Binder variants against a bacterial DUF4178 domain-containing protein

The target is a DUF4178 domain-containing protein from bacteria, possibly a single domain of it.

Target sequence: MGTIRLQVIDDSISSDWWKKLVGRFVCIGDELEIRCWKEEVLEIQQASRYGTPSEDGLEVSVKGTVTDALLTELLTEAPADNGEFRKMTKYFSIFIKGKNMHFYSEHYGTELYITGASSDDISFFSKTIAPYEKQLSVCIDQSN

Starting minibinder, 64 residues: MEFVRFYYLDNDGEWQSLLRVPRENAVEKVQKMANRFPEGSPSRELIEEAIEGFKEDPEAFLRN

Predicted structure:
């Protein structure tokens, strides 16, 4: 099993790799938390379709489960950042807990933390990000 | 490449991760995040305070 840490280092990167990783690692029925800043009213409104919102300091936490509707949104959205701040997704944080795997997307998808990755998962990850190797900083730790 | 992590203090007195960025352009990237919030808003003030703290002691952001 392995742990993957990823950081975007080139703001010109596309979001295609992020969507492919979501499609691989995120499963319907997984435990979900989406976090947004309180000022992100439209994002909170959209996230609230997928769970129960609660305030937590300067953020709103929406807790629920991964649905087909959420996956469809994540895989098809076109984040609206026209050069000021690159986003892979509209959501500041997405925390997904599967049975043996965690998929944590932070800072609008510019940071990823994946735990419980199998050897096949790591192979898929490496192939997926290979075209973007100069735009990403990646650390993979396989404890054997 | 050297990275720094910015934090903010939540209402419960716990440090929360804000973002992790390359050190060489950290001020620019964190300010771009702050600029998404209205001038004077609590979120913007906290983020801009973190930027000033980084400018005063960048090494503290490497060790925390």
């Amino acid at each position: 099993m392995g742990t993957i840490r990823l950081q975007v280092i080139d703001d010109s990167i596309s979001s295609d790799w992020w969507k492919k990783l979501v499609g691989r690692f995120v499963c319907i029925g997984d435990e979900l938390e989406i976090r947004c800043w309180k000022e992100e009213v439209l994002e909170i409104q959209q996230a609230s379709r997928y769970g129960t919102p609660s305030e937590d300091g300067l953020e709103v936490s929406v807790k629920g489960t991964v649905t087909d509707a959420l996956l469809t949104e994540l895989l098809t959205e076109a984040p609206a950042d026209n050069g000021e701040f690159r986003k892979m997704t509209k959501y500041f944080s997405i925390f997904i807990k599967g049975k043996n795997m965690h998929f944590y997307s932070e800072h609008y998808g510019t940071e990823l933390y994946i735990t419980g990755a199998s050897s096949d998962d790591i192979s898929f990850f490496s192939k997926t990000i290979a075209p973007y190797e100069k735009q990403l900083s990646v650390c993979i730790d396989q404890s054997n | 490449m050297e990275f720094v992590r910015f934090y903010y203090l939540d209402n419960d007195g716990e440090w929360q991760s804000l973002l992790r960025v390359p050190r060489e352009n950290a001020v620019e990237k964190v300010q771009k995040m702050a600029n998404r919030f209205p001038e004077g808003s609590p979120s913007r003030e906290l983020i801009e305070e973190a930027i000033e703290g980084f400018k005063e002691d960048p090494e503290a952001f490497l060790r925390n």

All structures and binding outcomes described here are predicted by computation, and none has been measured.

The first variant makes the edit N11->P in a binder loop. The starting design has no reliable placement on the target, so N11 has no contacts to assign. The variant ranks about the same and is equally hard to place. Proline restricts the backbone, but stiffening this loop is apparently not enough to define a complex. The starting design remains the parent, the best design so far on which each variant is built.

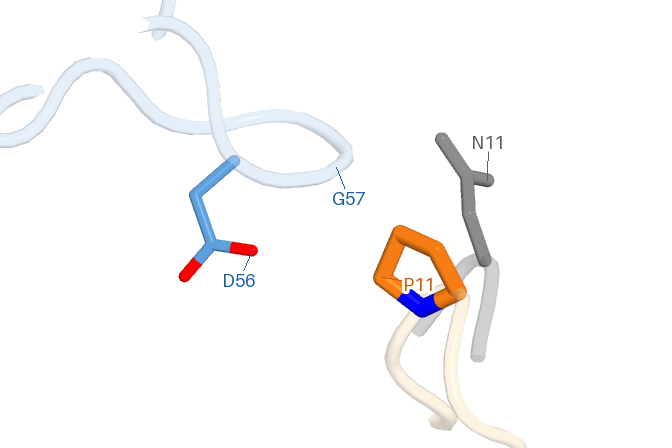
The N11->P edit is shown with target D56 and G57, with the old side chain in gray, the new one in orange and target residues in blue. These views use one predicted model apiece and draw its polar contacts as dashes; the text follows the consensus of the predictions, so the two can differ.

The edit R36->H changes an arginine in the binder's first helix, again with no assignable contacts. Computed binding goes up, and the binder takes a defined position. H36 hydrogen bonds to target E40 and K87 and rests against target F85. Histidine is mostly neutral and can both donate and accept hydrogen bonds, which may suit a site with an acid and a lysine side by side. This variant becomes the parent.

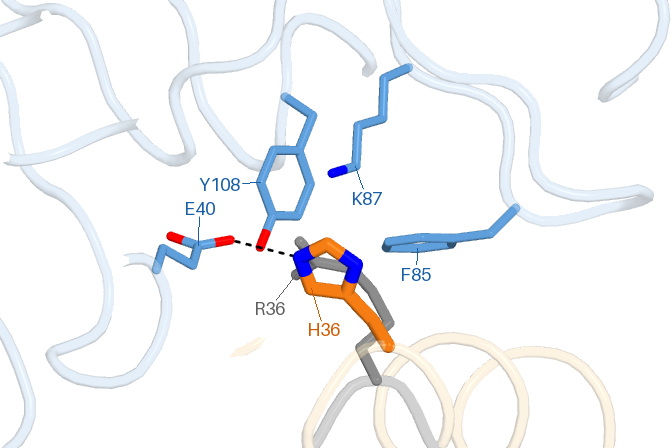
The R36->H edit is shown with target E40, F85, K87 and Y108.

The next variant pairs N11->S with S17->T. In the parent, N11 only grazes target G57, and S17, on the second strand, has no consistent partner. The pair is predicted to be harmful, and the binder's placement becomes uncertain. Such sparse contacts do not explain the loss, and neither edit can be singled out.

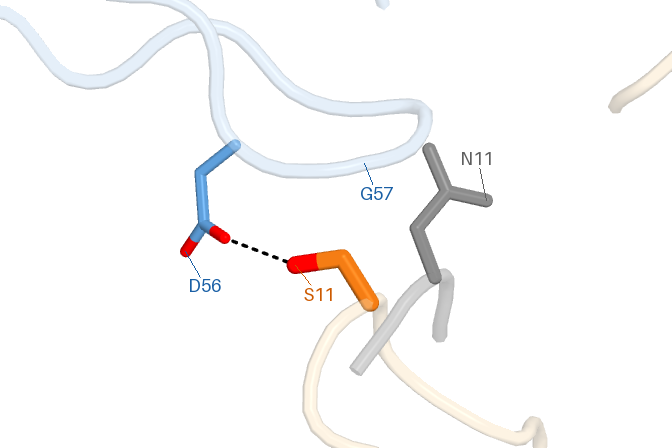
The N11->S edit is shown with target D56 and G57.

K29->E and F37->W come together. Binder K29, in the first helix, forms a salt bridge with target D11, while binder F37, in the following loop, lies against target W37 and E39. The variant ranks lower and has no dependable binding geometry. Glutamate could turn the attraction to D11 into repulsion, and tryptophan may be too large for the phenylalanine's space. Either could account for the result.

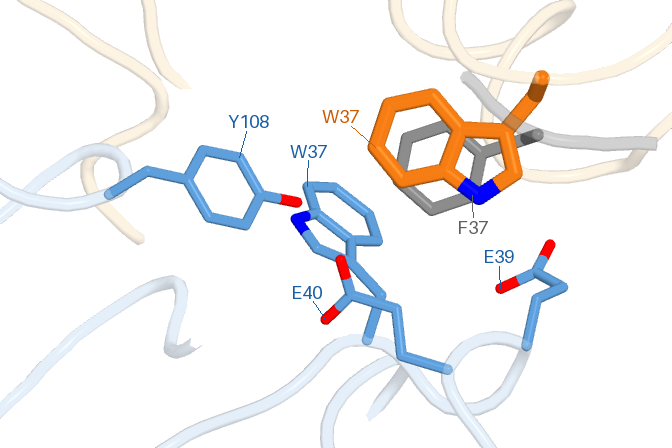
The binder's F37->W edit is shown with target W37, E39, E40 and Y108.

Another variant combines M33->V and S43->W. Binder M33 reaches from the first helix to target W37, F85, F92 and H107. Binder S43, in the second helix, sits against target W37 and hydrogen bonds to target E39 through both backbone and side chain. Computed binding falls sharply, leaving no trustworthy pose. A short, branched valine may fail to reach the aromatic patch, and tryptophan may crowd the serine's site, but their effects cannot be separated.

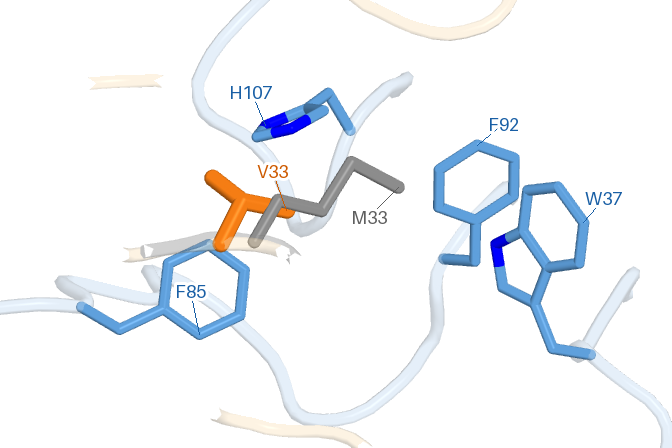
The M33->V edit is shown with target W37, F85, F92 and H107, with the variant laid onto the parent's pose.

S43->R changes only the serine that meets target W37 and E39. It is predicted to destabilize the complex greatly, and the binder cannot be placed with confidence. Although arginine could in principle pair with E39, its bulk probably keeps the helix from approaching closely enough for the backbone hydrogen bond.

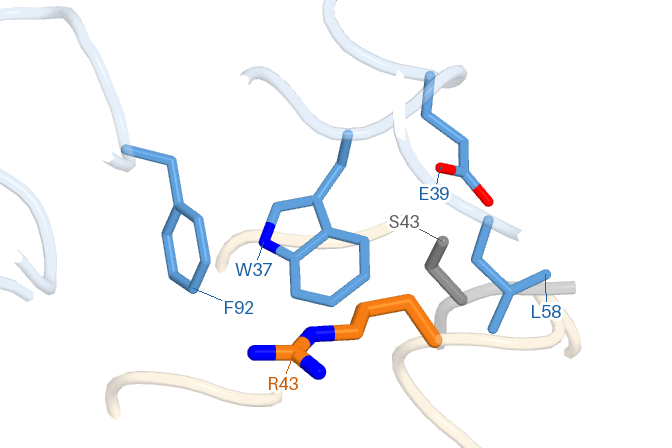
The S43->R edit is shown with target W37, E39, L58 and F92.

M33->L and H36->R both alter the first helix, where M33 contacts the target's aromatic patch and H36 engages target E40, K87 and F85. The variant ranks lower and loses its defined placement. Restoring arginine undoes the earlier gain and may be enough to explain this, so the result says little about leucine at position 33.

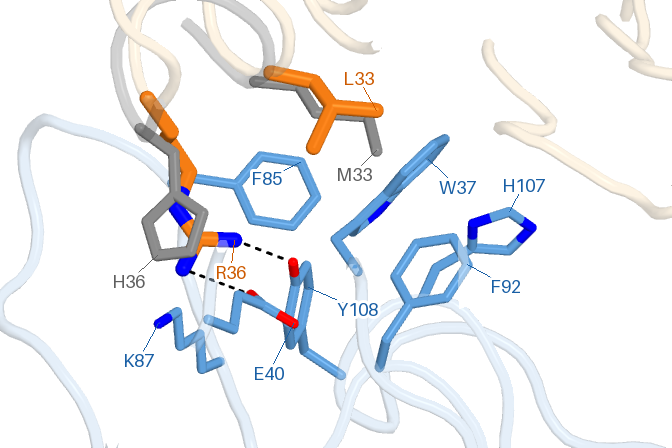
The H36->R and M33->L edits are shown with target W37, E40, F85, K87, F92 and H107.

S43->D puts an acid in place of the serine that touches target W37 and hydrogen bonds to target E39. The edit is predicted to be very harmful, and no reliable complex emerges. Aspartate would probably repel E39, and it is also larger than serine. With both charges faring badly, this site seems to call for something small and neutral.

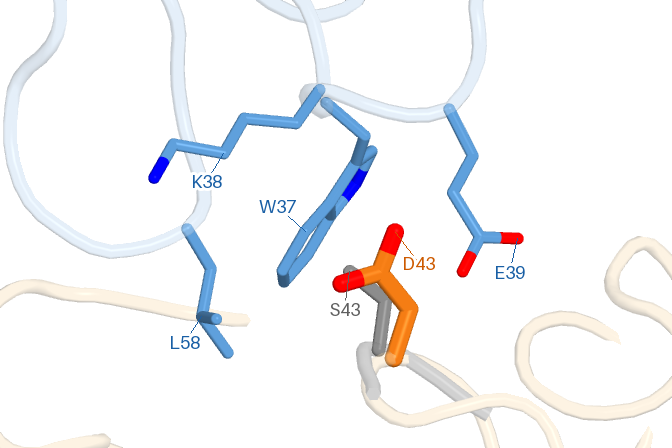
The S43->D edit is shown with target W37, K38, E39 and L58.

E28->A trims a first-helix glutamate that has no lasting contact with the target. The edit is predicted to be harmless, with the rank about unchanged. A28 also finds no partner, although binder P42 now touches target L58. Position 28 appears to lie outside the working interface, and the edit is not carried forward.

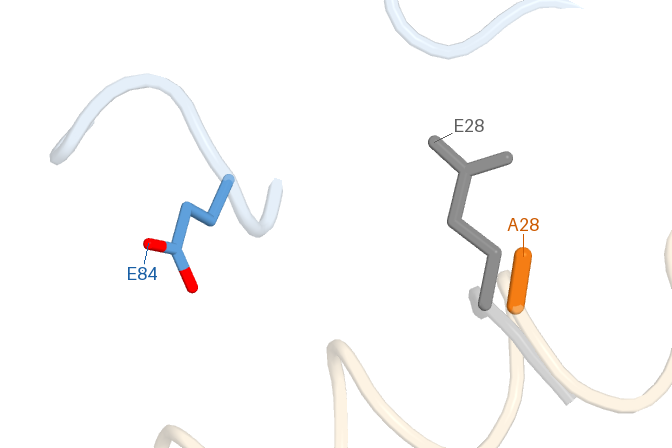
The E28->A edit is shown with target E84.

E28->I and S43->A change that same glutamate along with the serine beside target W37 and E39. Computed binding rises greatly. I28 still makes no steady contact, while A43 gives up the side-chain hydrogen bond but keeps the backbone bond to E39 and the packing against W37. Along the binder's second strand, S17 gains a hydrogen bond to target H107, L19 meets target F85, and R20 meets target Q7. Binder R20 loses its backbone bond to target E111, and M33 loses contact with target W37 and H107.

Alanine is small, favors helices and suits an aromatic neighbor, so it plausibly lets the binder seat better, though this variant does not isolate it. Both edits enter the parent alongside H36.

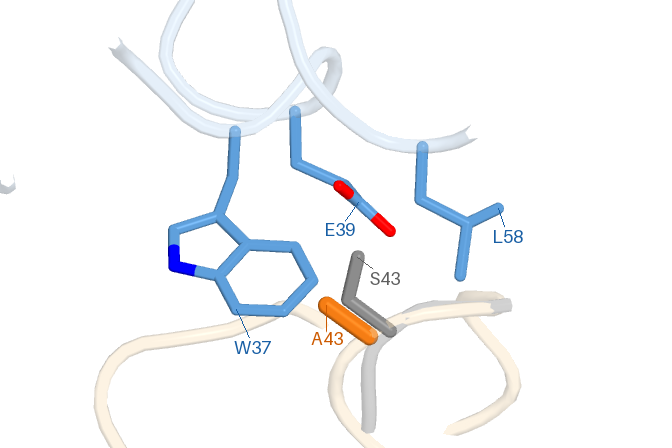
The S43->A edit is shown with target W37, E39 and L58.

The next variant carries L19->A and I28->E. Binder L19 lies against target F85 and H107, whereas I28 has no regular partner. The variant ranks far lower. A19 keeps H107 but no longer reaches F85, and E28 stays out of contact. The hydrogen bond from binder S17 to H107 disappears, as does packing of binder R20 against target E111 and of binder K32 against F85. A salt bridge from K32 to target D11, a restored backbone bond from R20 to E111 and renewed contact between binder M33 and target W37 do not compensate. Losing leucine's nonpolar bulk is the likelier cause, since only that edit removes a direct contact.

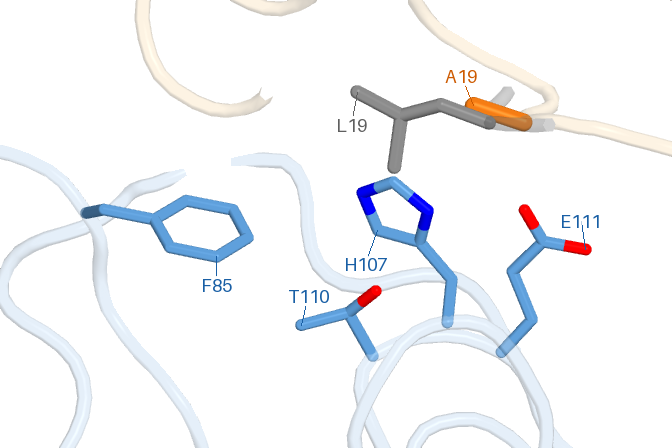
The L19->A edit is shown with target F85, H107, T110 and E111.

N11->P, L18->I and L46->A are made together. In the parent, N11 brushes target G57, L18 on the second strand rests against target W37, and L46 in the second helix lightly touches target L58. The combination is predicted to stabilize the complex. P11 now packs against G57 and L58, I18 makes only glancing contact with target W37, F92 and H107, and A46 still just reaches L58. Binder M33 and I47 gain contact with W37, while binder K29 loses its salt bridge to target D11 and binder D10 approaches the like-charged target D56.

Proline may shape the loop usefully now that the binder has a settled position, or the leucine replacements may allow better packing around W37. No single edit can take the credit, and all three are carried forward.

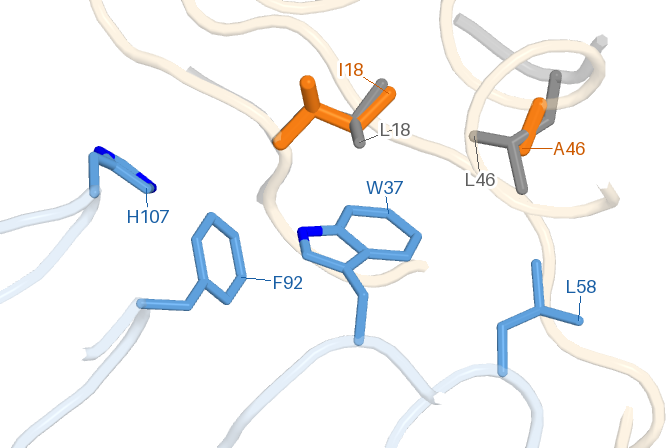
The L18->I and L46->A edits are shown with target W37, L58, F92 and H107.

I28->E and H36->R restore two starting residues in this parent, where I28 has no steady partner and H36 hydrogen bonds to target E40 and K87. Computed binding is about unchanged. E28 remains unengaged, and R36 lies against target F85 and K87 despite sharing the lysine's charge. The improved interface may no longer depend on histidine. The tolerance of E28 also suggests that A43 and L19 mattered more than position 28 in the earlier pairs. The parent stays as it is.

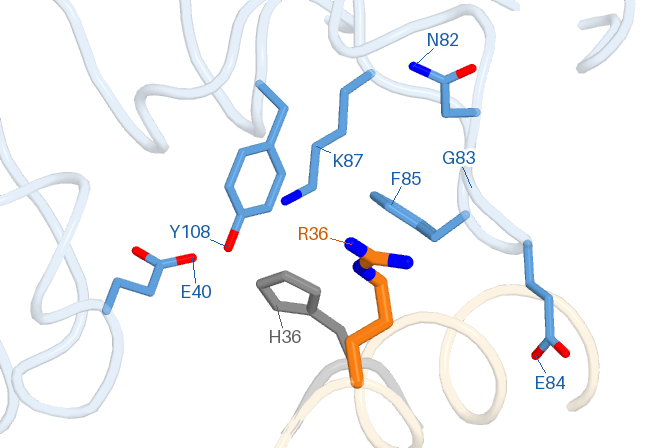
The H36->R edit is shown with target E40, N82, E84, F85, K87 and Y108.

K29->I is next combined with A43->L. Binder K29 now only skims target I9 and F85, while A43 holds the packing against target W37 and the backbone bond to target E39. The pair is predicted to be strongly harmful, and the binder's position becomes unresolved. Crowding at position 43 would fit the earlier variants there, although isoleucine at position 29 may contribute.

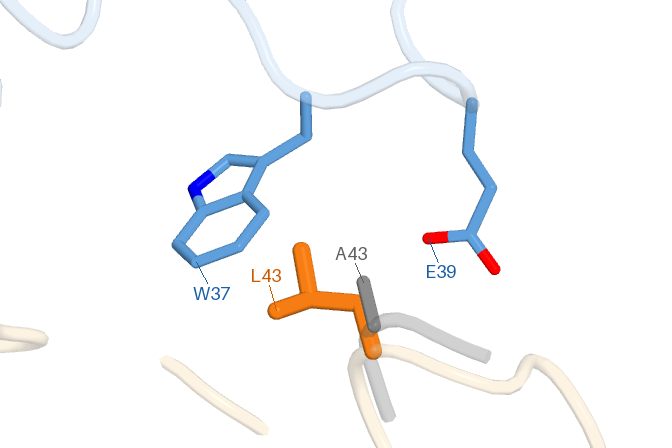
The A43->L edit is shown with target W37 and E39.

A43->L alone replaces the alanine beside target W37 and E39. It ranks far below the parent. L43 retains both local contacts, but the second strand loses others: binder S17 no longer bonds to target H107, L19 leaves target F85, and R20 trades packing against target E111 for a backbone bond to it. The larger side chain probably shifts the whole binder, so nonpolar character does not seem to be enough at this position.

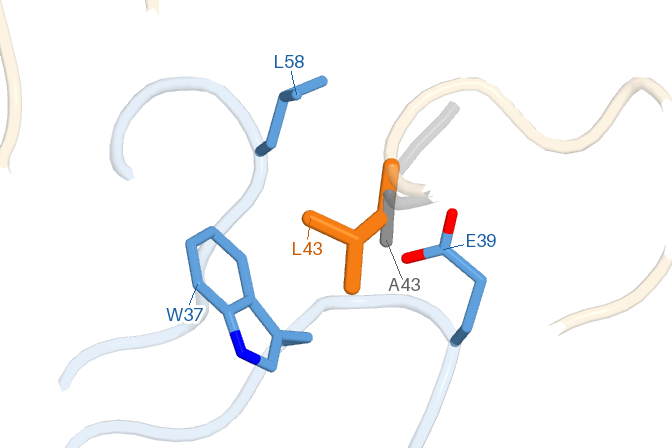
The A43->L edit is shown with target W37, E39 and L58.

Another variant joins S41->R to A43->L. Binder S41, in the loop before the second helix, touches target E39, and A43 meets both E39 and target W37. Computed binding drops steeply, with no credible placement. Any attraction between arginine and E39 evidently fails to offset the leucine, and arginine's own effect cannot be read from this pair.

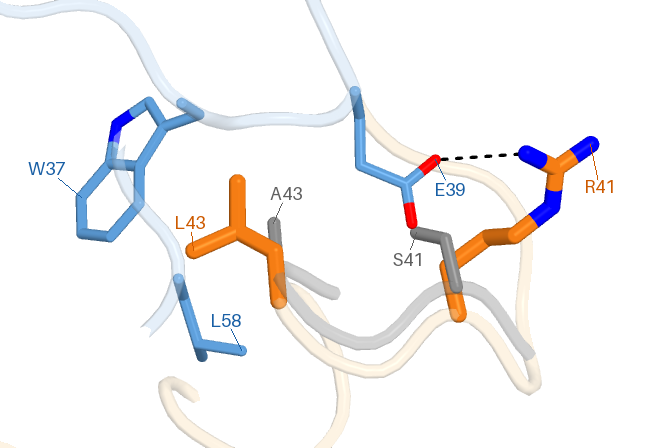
The A43->L and S41->R edits are shown with target W37, E39 and L58.

H36->R by itself replaces the histidine that hydrogen bonds to target E40 and K87. It is predicted to be harmless, ranking about level with the parent, which is retained. R36 packs against target F85 and K87, close to the lysine's positive charge, and binder D10 is no longer near target D56. Packing may make up for the lost hydrogen bonds. Histidine's advantage therefore seems to depend on the background, showing when the rest of the interface is marginal.

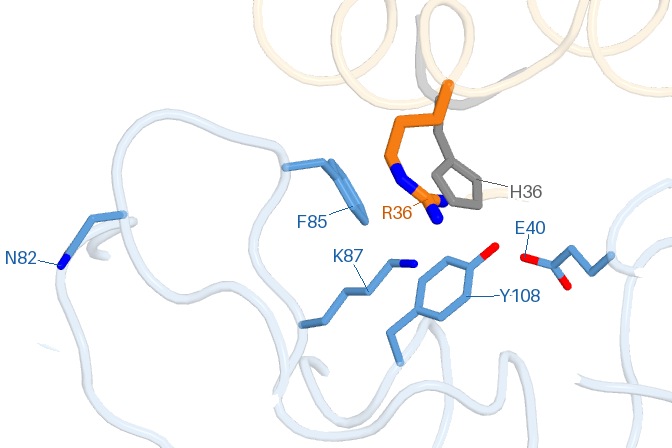
The H36->R edit is shown with target E40, N82, F85, K87 and Y108.

The best design overall carries N11->P, L18->I, E28->I, R36->H, S43->A and L46->A. It ranks far higher than the start, and its interface is predicted with confidence.

Final sequence: MEFVRFYYLDPDGEWQSILRVPRENAVIKVQKMANHFPEGSPAREAIEEAIEGFKEDPEAFLRN

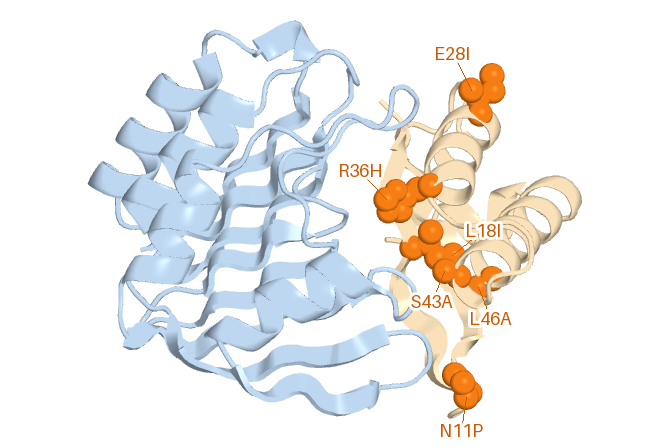
The final complex is shown with the target in pale blue, the binder in pale orange and side chains that differ from the start as orange spheres.

The predictions favor a binder that covers target W37, F85, F92 and H107 with nonpolar side chains, supplied here by binder L19, M33, F37 and I47, together with Y8. Variants that change L19, M33 or F37 all rank lower, though each carries a second edit. The clearest preference is for a small, neutral residue at binder position 43, with alanine in the best design, resting against target W37 while its backbone bonds to target E39. Leucine, arginine and aspartate there are each predicted to be very harmful, as is the pair of edits that includes tryptophan.

Around this center, the favored design has hydrogen bonds from binder S17 to target H107, Y8 to target E59, N35 to target E84 and the R20 backbone to target Q7, plus a salt bridge from R5 to target E111. Binder M1, F3 and P22 cover target I9, and P11 lies against target G57 and L58. Most of these contacts are untested individually. Histidine at binder position 36 suits target E40 and K87, with arginine tolerated in the improved interface, and position 28 appears permissive. Above all, the predictions argue against bulk or charge at position 43 and against thinning the nonpolar cover over the target's aromatic patch.